Shaping a helical minibinder against a 10 kDa chaperonin

The starting design is a 94-residue helical minibinder that lies against a 10 kDa chaperonin from a marine sediment metagenome. Every structure and binding outcome here is a computed prediction, with no experimental measurement behind it.

Target sequence: MIEVKEKLMNIEPLEDRVVIKPLEEKVRPGGIIIPVEAKEKSMEGTVVAAGSGTRRLKVGDTVLYSKFVGTEVTYQDEDFLIMKESEVLAIIGSNNNGRK

Starting design: SIDMLIERVVGVIRELREEAKEKYKKTVDDAEILAVMAMRKYAGSMRQIVHEVRRVLRNLIGENKEDPELRKILIEVKKRVMRILERRLRELNQ

This is the structural model for those sequences.
Amino acid sequence: MIEVKEKLMNIEPLEDRVVIKPLEEKVRPGGIIIPVEAKEKSMEGTVVAAGSGTRRLKVGDTVLYSKFVGTEVTYQDEDFLIMKESEVLAIIGSNNNGRK
Amino acid sequence: SIDMLIERVVGVIRELREEAKEKYKKTVDDAEILAVMAMRKYAGSMRQIVHEVRRVLRNLIGENKEDPELRKILIEVKKRVMRILERRLRELNQ
Repeated sequence: MIEVKEKLMNIEPLEDRVVIKPLEEKVRPGGIIIPVEAKEKSMEGTVVAAGSGTRRLKVGDTVLYSKFVGTEVTYQDEDFLIMKESEVLAIIGSNNNGRK
Repeated sequence: SIDMLIERVVGVIRELREEAKEKYKKTVDDAEILAVMAMRKYAGSMRQIVHEVRRVLRNLIGENKEDPELRKILIEVKKRVMRILERRLRELNQ
């Protein structure tokens, strides 16, 4: 059950690029603002679109990427990143394969 | 200075707070706290400030997606705050 594919139809990455939606994090768990430690600054997101030239990344993959890599795009008031497949650091969670 | 930039950011948030319904003012105050905390934590780098303020405001919007009226207010907060910060970043990169 993946809910990240909304609105992906209007951004079509070219070549080997992917569109990543940054993973949502709670900034007020339990209604209380807490600082986030540096150790948790890894950048995680879900691939919501993949160009025809990508070889390994698939829509629905959870990936790790570096801060400041890629181009930030705001579309319909939501933030996305566009980057080359080679700029993604790792796949850290494959989507379940019920998506076809 | 960072203090003057913070005052500018706080100013636009509070304008939107004054127009918001009472029930939303606490959440708008939380947006201010999150933004200012990120700005002070990363005061030495406008690049980090822009990145972290965008991130915390994006996540606050996501936490409130079930209330469309509040979501619209928070999106406007994010737009105005990020316009200030991104402009400053561009000025420093020249």

Three binder helices make the contacts. Helix 2 sets Ile33, Leu34 and Met37 against the target's Ile33, in a long loop, while binder Asp30 pairs with target Arg28. Helix 3 runs from target Phe68, past the strand residues Glu72 and Asp79, to that same loop. Helix 4 offers basic side chains to target Asp77, Glu78 and Asp79. Each round makes swaps in the binder and is judged against the working design, the best one so far.

The first round changes Thr27 to Pro and His51 to Gln, and the variant is predicted to perform on a par with the starting design. Thr27, in helix 2, only grazes target Arg28, so little contact is lost there. In helix 3, His51 rests on target Met43, Lys67 and Phe68, whereas Gln keeps Phe68 and picks up Glu72. Neither swap is kept.

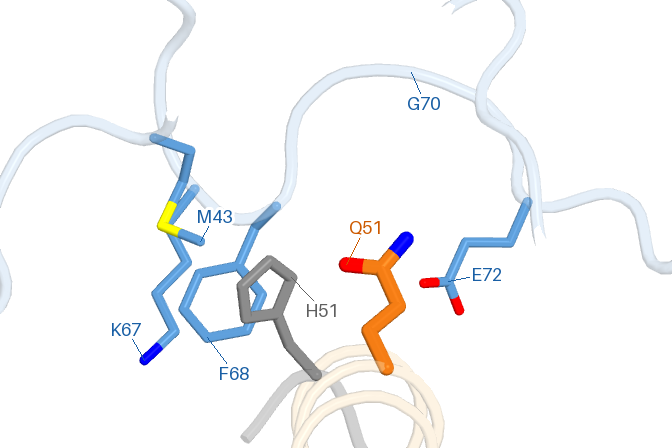
His51 to Gln beside target Met43, Lys67, Phe68 and Glu72, with the old side chain gray, the new one orange and target residues blue. These views use one predicted model apiece and draw its polar contacts as dashes; the discussion ignores those that don't recur across predictions.

Next come Leu60 to Val and Glu63 to Gln, which the model suggests severely hinder recognition. Both sit in helix 3, facing the target loop. Leu60 leans on target Val27 and Arg28, and Glu63 hydrogen-bonds to their backbone and forms a salt bridge with Arg28. The variant cannot be placed reliably on the target. Shortening one side chain and neutralizing the other may release the loop, but their effects cannot be separated. Both are dropped.

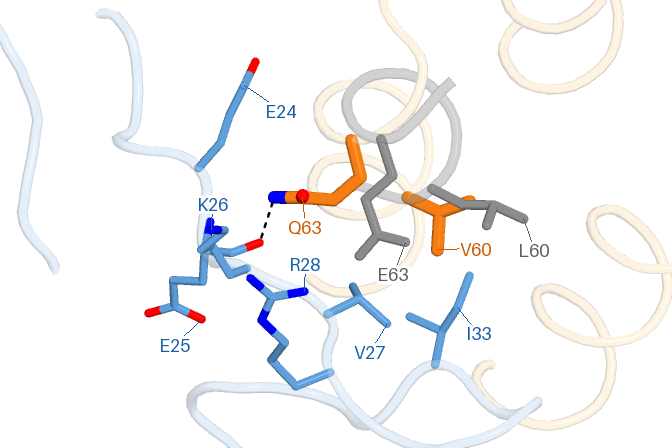
Leu60 to Val and Glu63 to Gln, with target Lys26, Val27 and Arg28.

Changing Gln48 to Lys and Asn59 to Gly, both in helix 3, brings a large gain in predicted affinity. Lys48 lies on target Phe68, as Gln did. Asn59 touches target Glu25 and Val27 and hydrogen-bonds to the Glu25 backbone, while Gly hardly reaches either. Elsewhere, binder Met37 meets target Val36, binder Tyr42 meets target Phe68, and binder Arg47 bonds to the Phe68 backbone. Perhaps removing a side chain lets the helix settle better, though neither swap can claim the gain alone. Both enter the working design.

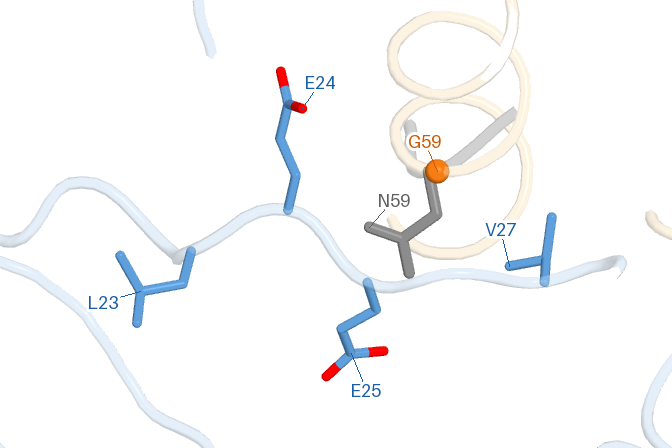
Asn59 to Gly, with target Glu24, Glu25 and Val27.

The computed effect of Arg54 to Lys is a large reduction in binding. From the middle of helix 3, either residue touches target Glu72 and Asp79 and forms a salt bridge with Glu72. Neighboring binder Arg55 stops resting on target Glu25, but the contacts hardly explain so large a loss. Arginine's broad guanidinium group may suit these carboxylates better than lysine's single amine. Arg54 stays.

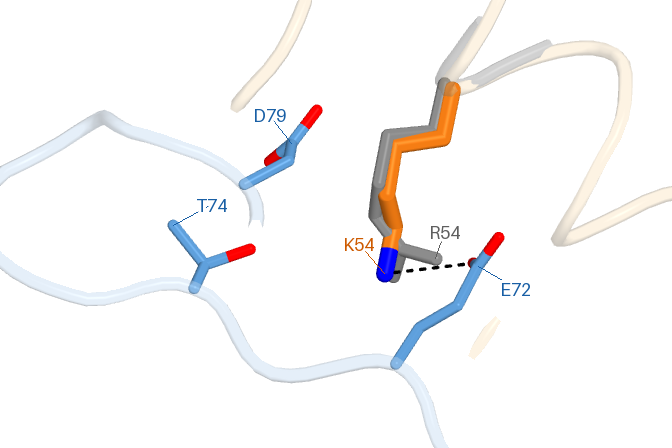
Arg54 to Lys, with target Glu72, Thr74 and Asp79.

A variant with Ile33 to Glu and Glu63 to Gln is predicted to be the weaker binder. Position 33 trades its contact with the target's Ile33 for a hydrogen bond to the backbone of target Gly30. Gln63 still bonds to target Val27 but loses Arg28. The pose shifts, and binder Asp30 also leaves Arg28, so that arginine loses both acidic partners. The pair is set aside.

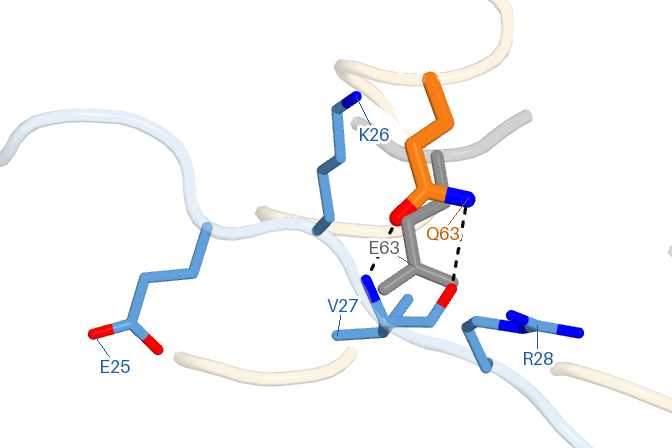
Glu63 to Gln, with target Glu25, Lys26, Val27 and Arg28.

With Ile33 to Met, the predicted verdict is essentially no change. Methionine covers the target's Ile33 as isoleucine does, a conservative hydrophobic exchange. Binder Met37 and Arg47 stop resting on target Val36 and Phe68, respectively, at no evident cost. The working design keeps Ile33.

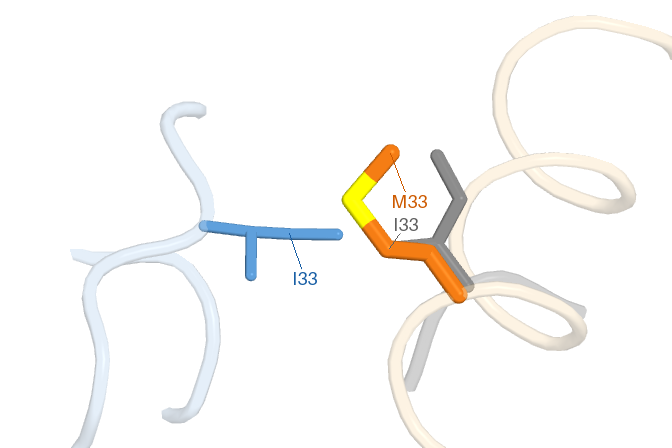
Binder Ile33 to Met, with the target's Ile33.

The Ile33 to Glu form, now on its own, is also predicted to perform about level with the working design. Glutamate still lies against the target's Ile33, presumably through its methylene groups, so this position seems undemanding. That points to Glu63 to Gln, alone or in combination, as the source of the loss when the two were paired. Glu33 is not adopted.

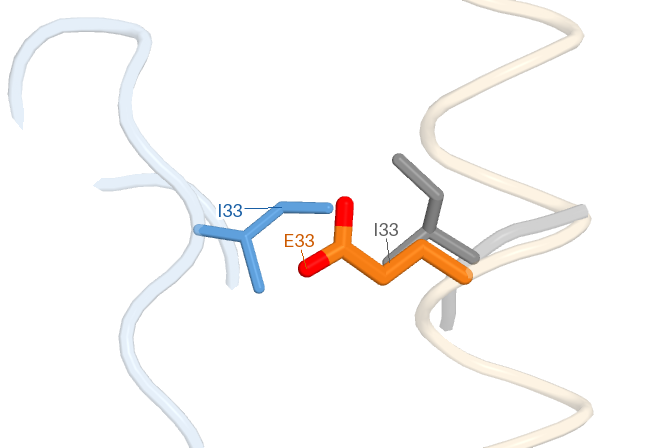
Binder Ile33 to Glu, with the target's Ile33.

The model suggests that Tyr42 to Phe, in helix 2, leaves recognition much as it is. Either ring touches target Val36 and Phe68, and Phe adds target Ala38. The hydroxyl appears to contribute little in this setting, and Tyr42 remains.

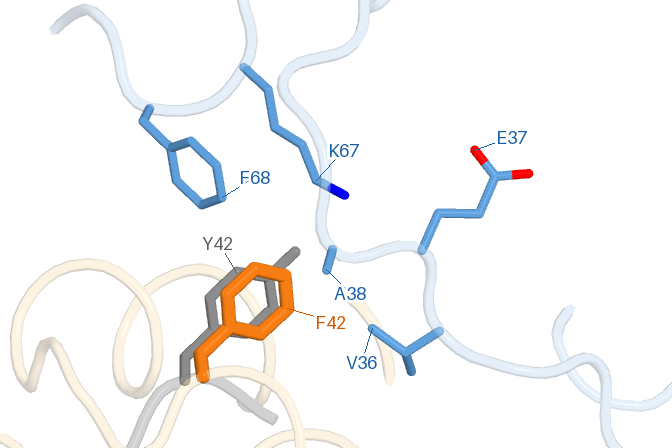
Tyr42 to Phe, with target Val36, Ala38 and Phe68.

His51 to Asn gives a loss in predicted affinity. Histidine now spans target Lys67, Phe68 and Glu72. Asparagine gains a hydrogen bond to Glu72 but gives up Lys67, while binder Arg47 and Val56 lose their packing on target Phe68 and Val27. The new bond apparently cannot make up for a shorter, polar side chain beside an aromatic ring. The swap is discarded.

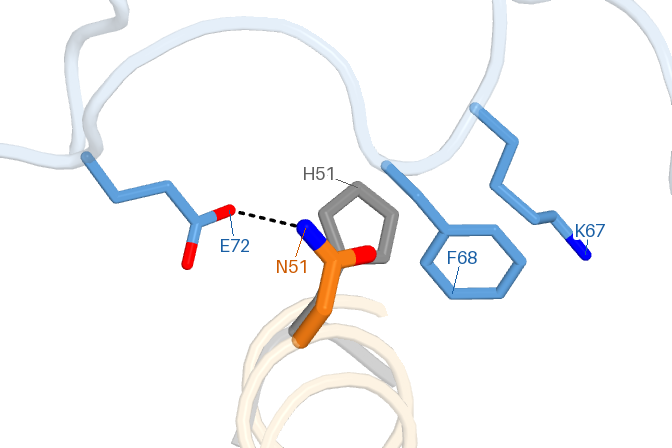
His51 to Asn, with target Lys67, Phe68 and Glu72.

For His51 to Met, the computed effect on binding is an improvement. Methionine touches target Phe68 and Glu72 and, like asparagine, leaves Lys67. Binder Met37 and Lys41 also slip off target Val36, and binder Arg47 no longer rests on target Phe68, so added contacts are not the explanation. A long, flexible, nonpolar side chain may simply fit the ring better. Met51 joins the working design.

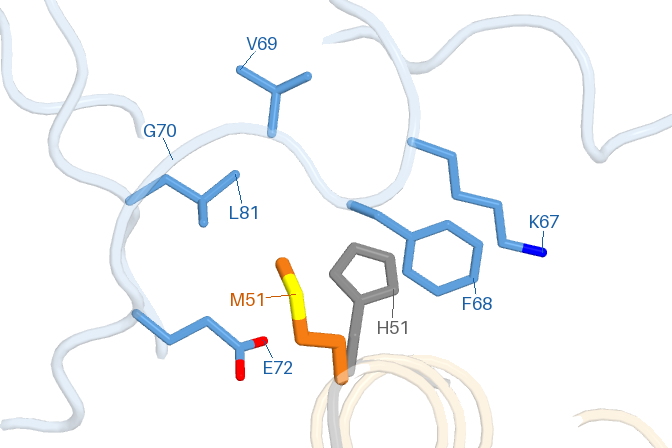
His51 to Met, with target Lys67, Phe68, Glu72 and Leu81.

Built with Tyr42 to Phe and Lys48 to Phe, the next variant is predicted to be much the weaker binder. Both positions still touch target Phe68, but Tyr42's hydrogen bond to target Glu40 goes, as does a salt bridge from binder Lys65 to target Glu24. Since Phe42 was tolerated earlier, suspicion falls on the bulky, uncharged Phe48. The Glu40 bond was absent in that earlier setting, however, so the hydroxyl could matter now. Neither is kept.

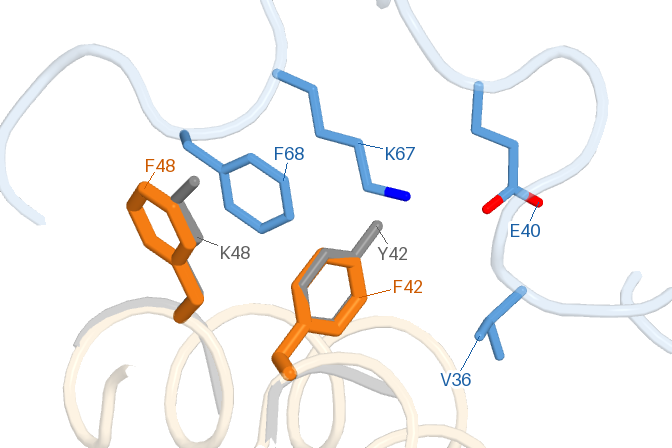
Tyr42 to Phe and Lys48 to Phe, with target Val36, Glu40, Lys67 and Phe68.

If Lys79 to Glu is introduced in helix 4, binding is expected to suffer. Lysine forms a salt bridge with target Asp77, whereas glutamate finds no lasting partner. The likely reason is that an acid now faces an acidic stretch of the target. Lys79 is retained.

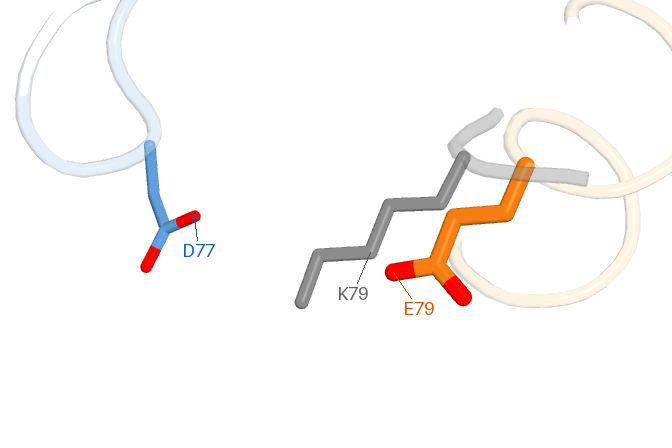
Lys79 to Glu, with target Asp77.

The Glu63 to Arg form is predicted to perform worse than the working design. Arginine finds a salt bridge with target Glu25, but gives up the backbone bonds to target Val27 and Arg28 and the charge pairing with Arg28. Binder Asp30 again loses Arg28 too. Glutamate seems to hold this loop where its other partners can reach it, and it stays.

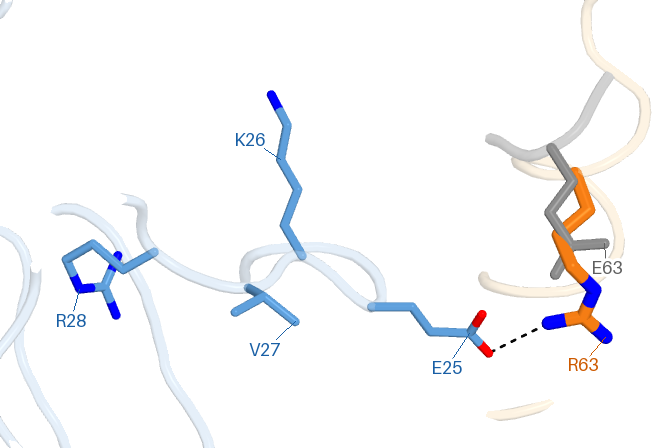
Glu63 to Arg, with target Glu25, Val27 and Arg28.

The model suggests that Ile75 to Leu, in helix 4, enhances recognition. Isoleucine only brushes target Asp77, while leucine settles against it. Leucine branches farther from the backbone and is generally more comfortable in a helix, and either property could help. Leu75 is carried forward.

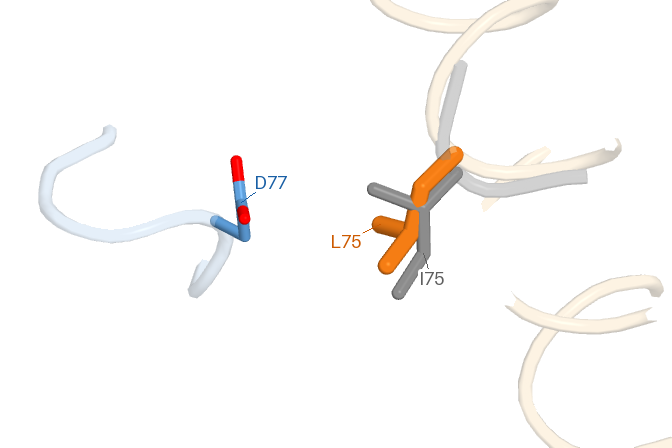
Ile75 to Leu, with target Asp77.

Met51 to Leu brings a large loss in predicted affinity. Both residues touch target Phe68 and Glu72, so the contacts do not account for it. Being nonpolar is evidently not enough. Leucine and asparagine are both short and forked, and methionine's slender reach may be what this spot favors. Met51 stays.

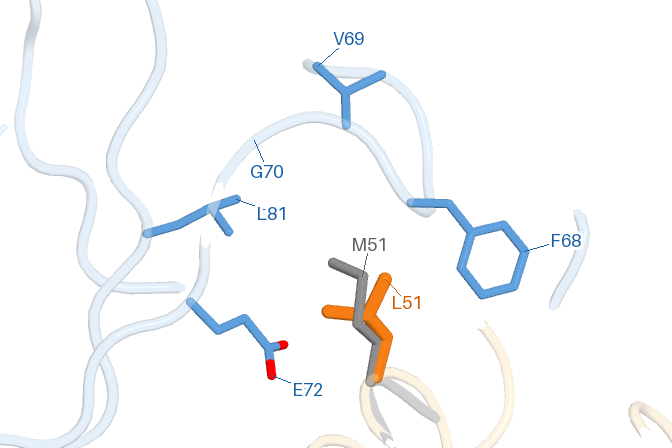
Met51 to Leu, with target Phe68, Glu72 and Leu81.

Taken together, Gly59 to Asn and Glu63 to Gln reduce computed binding. Asn59 regains its hold on target Glu25 and Val27, including the backbone bond, but Gln63 merely skims the loop, and binder Asp30 once more lets go of target Arg28. This resembles the other losses at position 63, although Asn59 may contribute. Both are dropped.

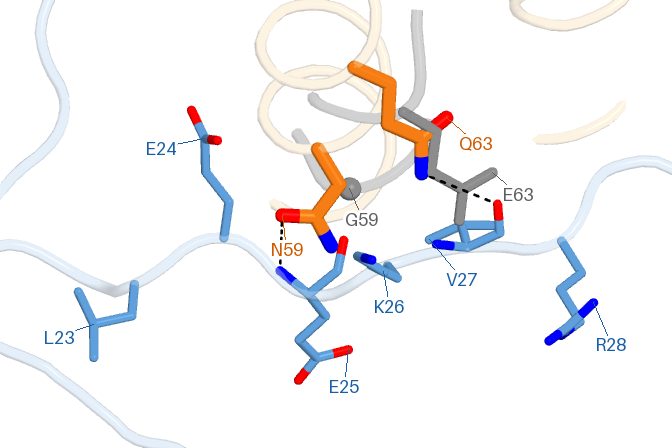
Gly59 to Asn and Glu63 to Gln, with target Glu25, Val27 and Arg28.

The variant with Asp30 to Trp and Tyr42 to Arg, both in helix 2, is predicted to be a far weaker binder. Trp30 touches target Pro29 instead of pairing with Arg28, and binder Leu34 and Met37 come off the target's Ile33. Arg42 keeps target Phe68 and gains a salt bridge to Glu40, but sits near the like charge of target Lys67. Either the loosened loop or that repulsion could be responsible, and neither swap is kept.

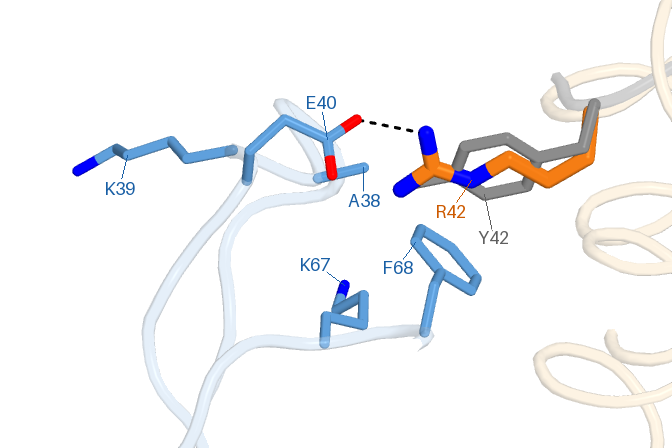
Tyr42 to Arg, with target Glu40, Lys67 and Phe68.

The best design overall carries Gln48 to Lys, His51 to Met, Asn59 to Gly and Ile75 to Leu. It is predicted to bind far better than the start, with a confidently modelled interface.

Final design: SIDMLIERVVGVIRELREEAKEKYKKTVDDAEILAVMAMRKYAGSMRKIVMEVRRVLRGLIGENKEDPELRKILLEVKKRVMRILERRLRELNQ

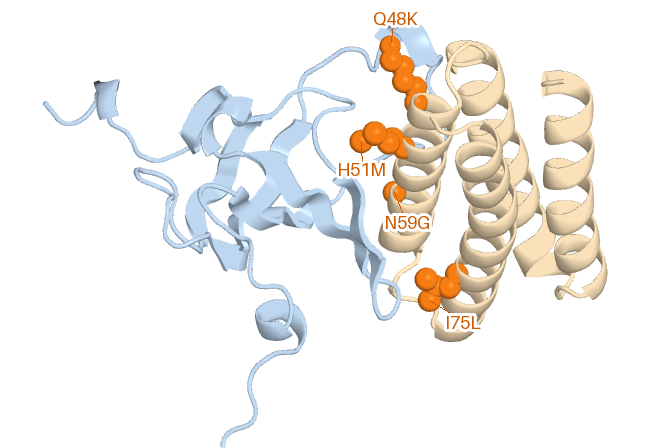
The final complex, with the target pale blue, the binder pale orange and the side chains that differ from the start as orange spheres.

The predictions favor a binder that holds the target's Arg28 loop with acids, Glu63 and Asp30. Every variant that replaces either fares worse, although Asp30 is never changed alone. Binder Leu34 and Met37 provide a hydrophobic rest for the target's Ile33, while binder position 33 tolerates Met or Glu.

Around target Phe68, the predictions favor the long, flexible Met51, with Lys48 and Tyr42 alongside, and Gly59 farther along helix 3, though Lys48 and Gly59 are supported only as a pair. Short, forked residues at 51 are best avoided, and probably an aromatic at 48. The target's acidic Glu72, Asp77 and Asp79 are best met by positive charge: arginine rather than lysine at 54, and lysine rather than an acid at 79, with Arg58 and Lys78 adding salt bridges and Leu75 resting against Asp77. A new hydrogen bond or salt bridge is a poor predicted trade when it costs the grip on Arg28 or the fit against Phe68.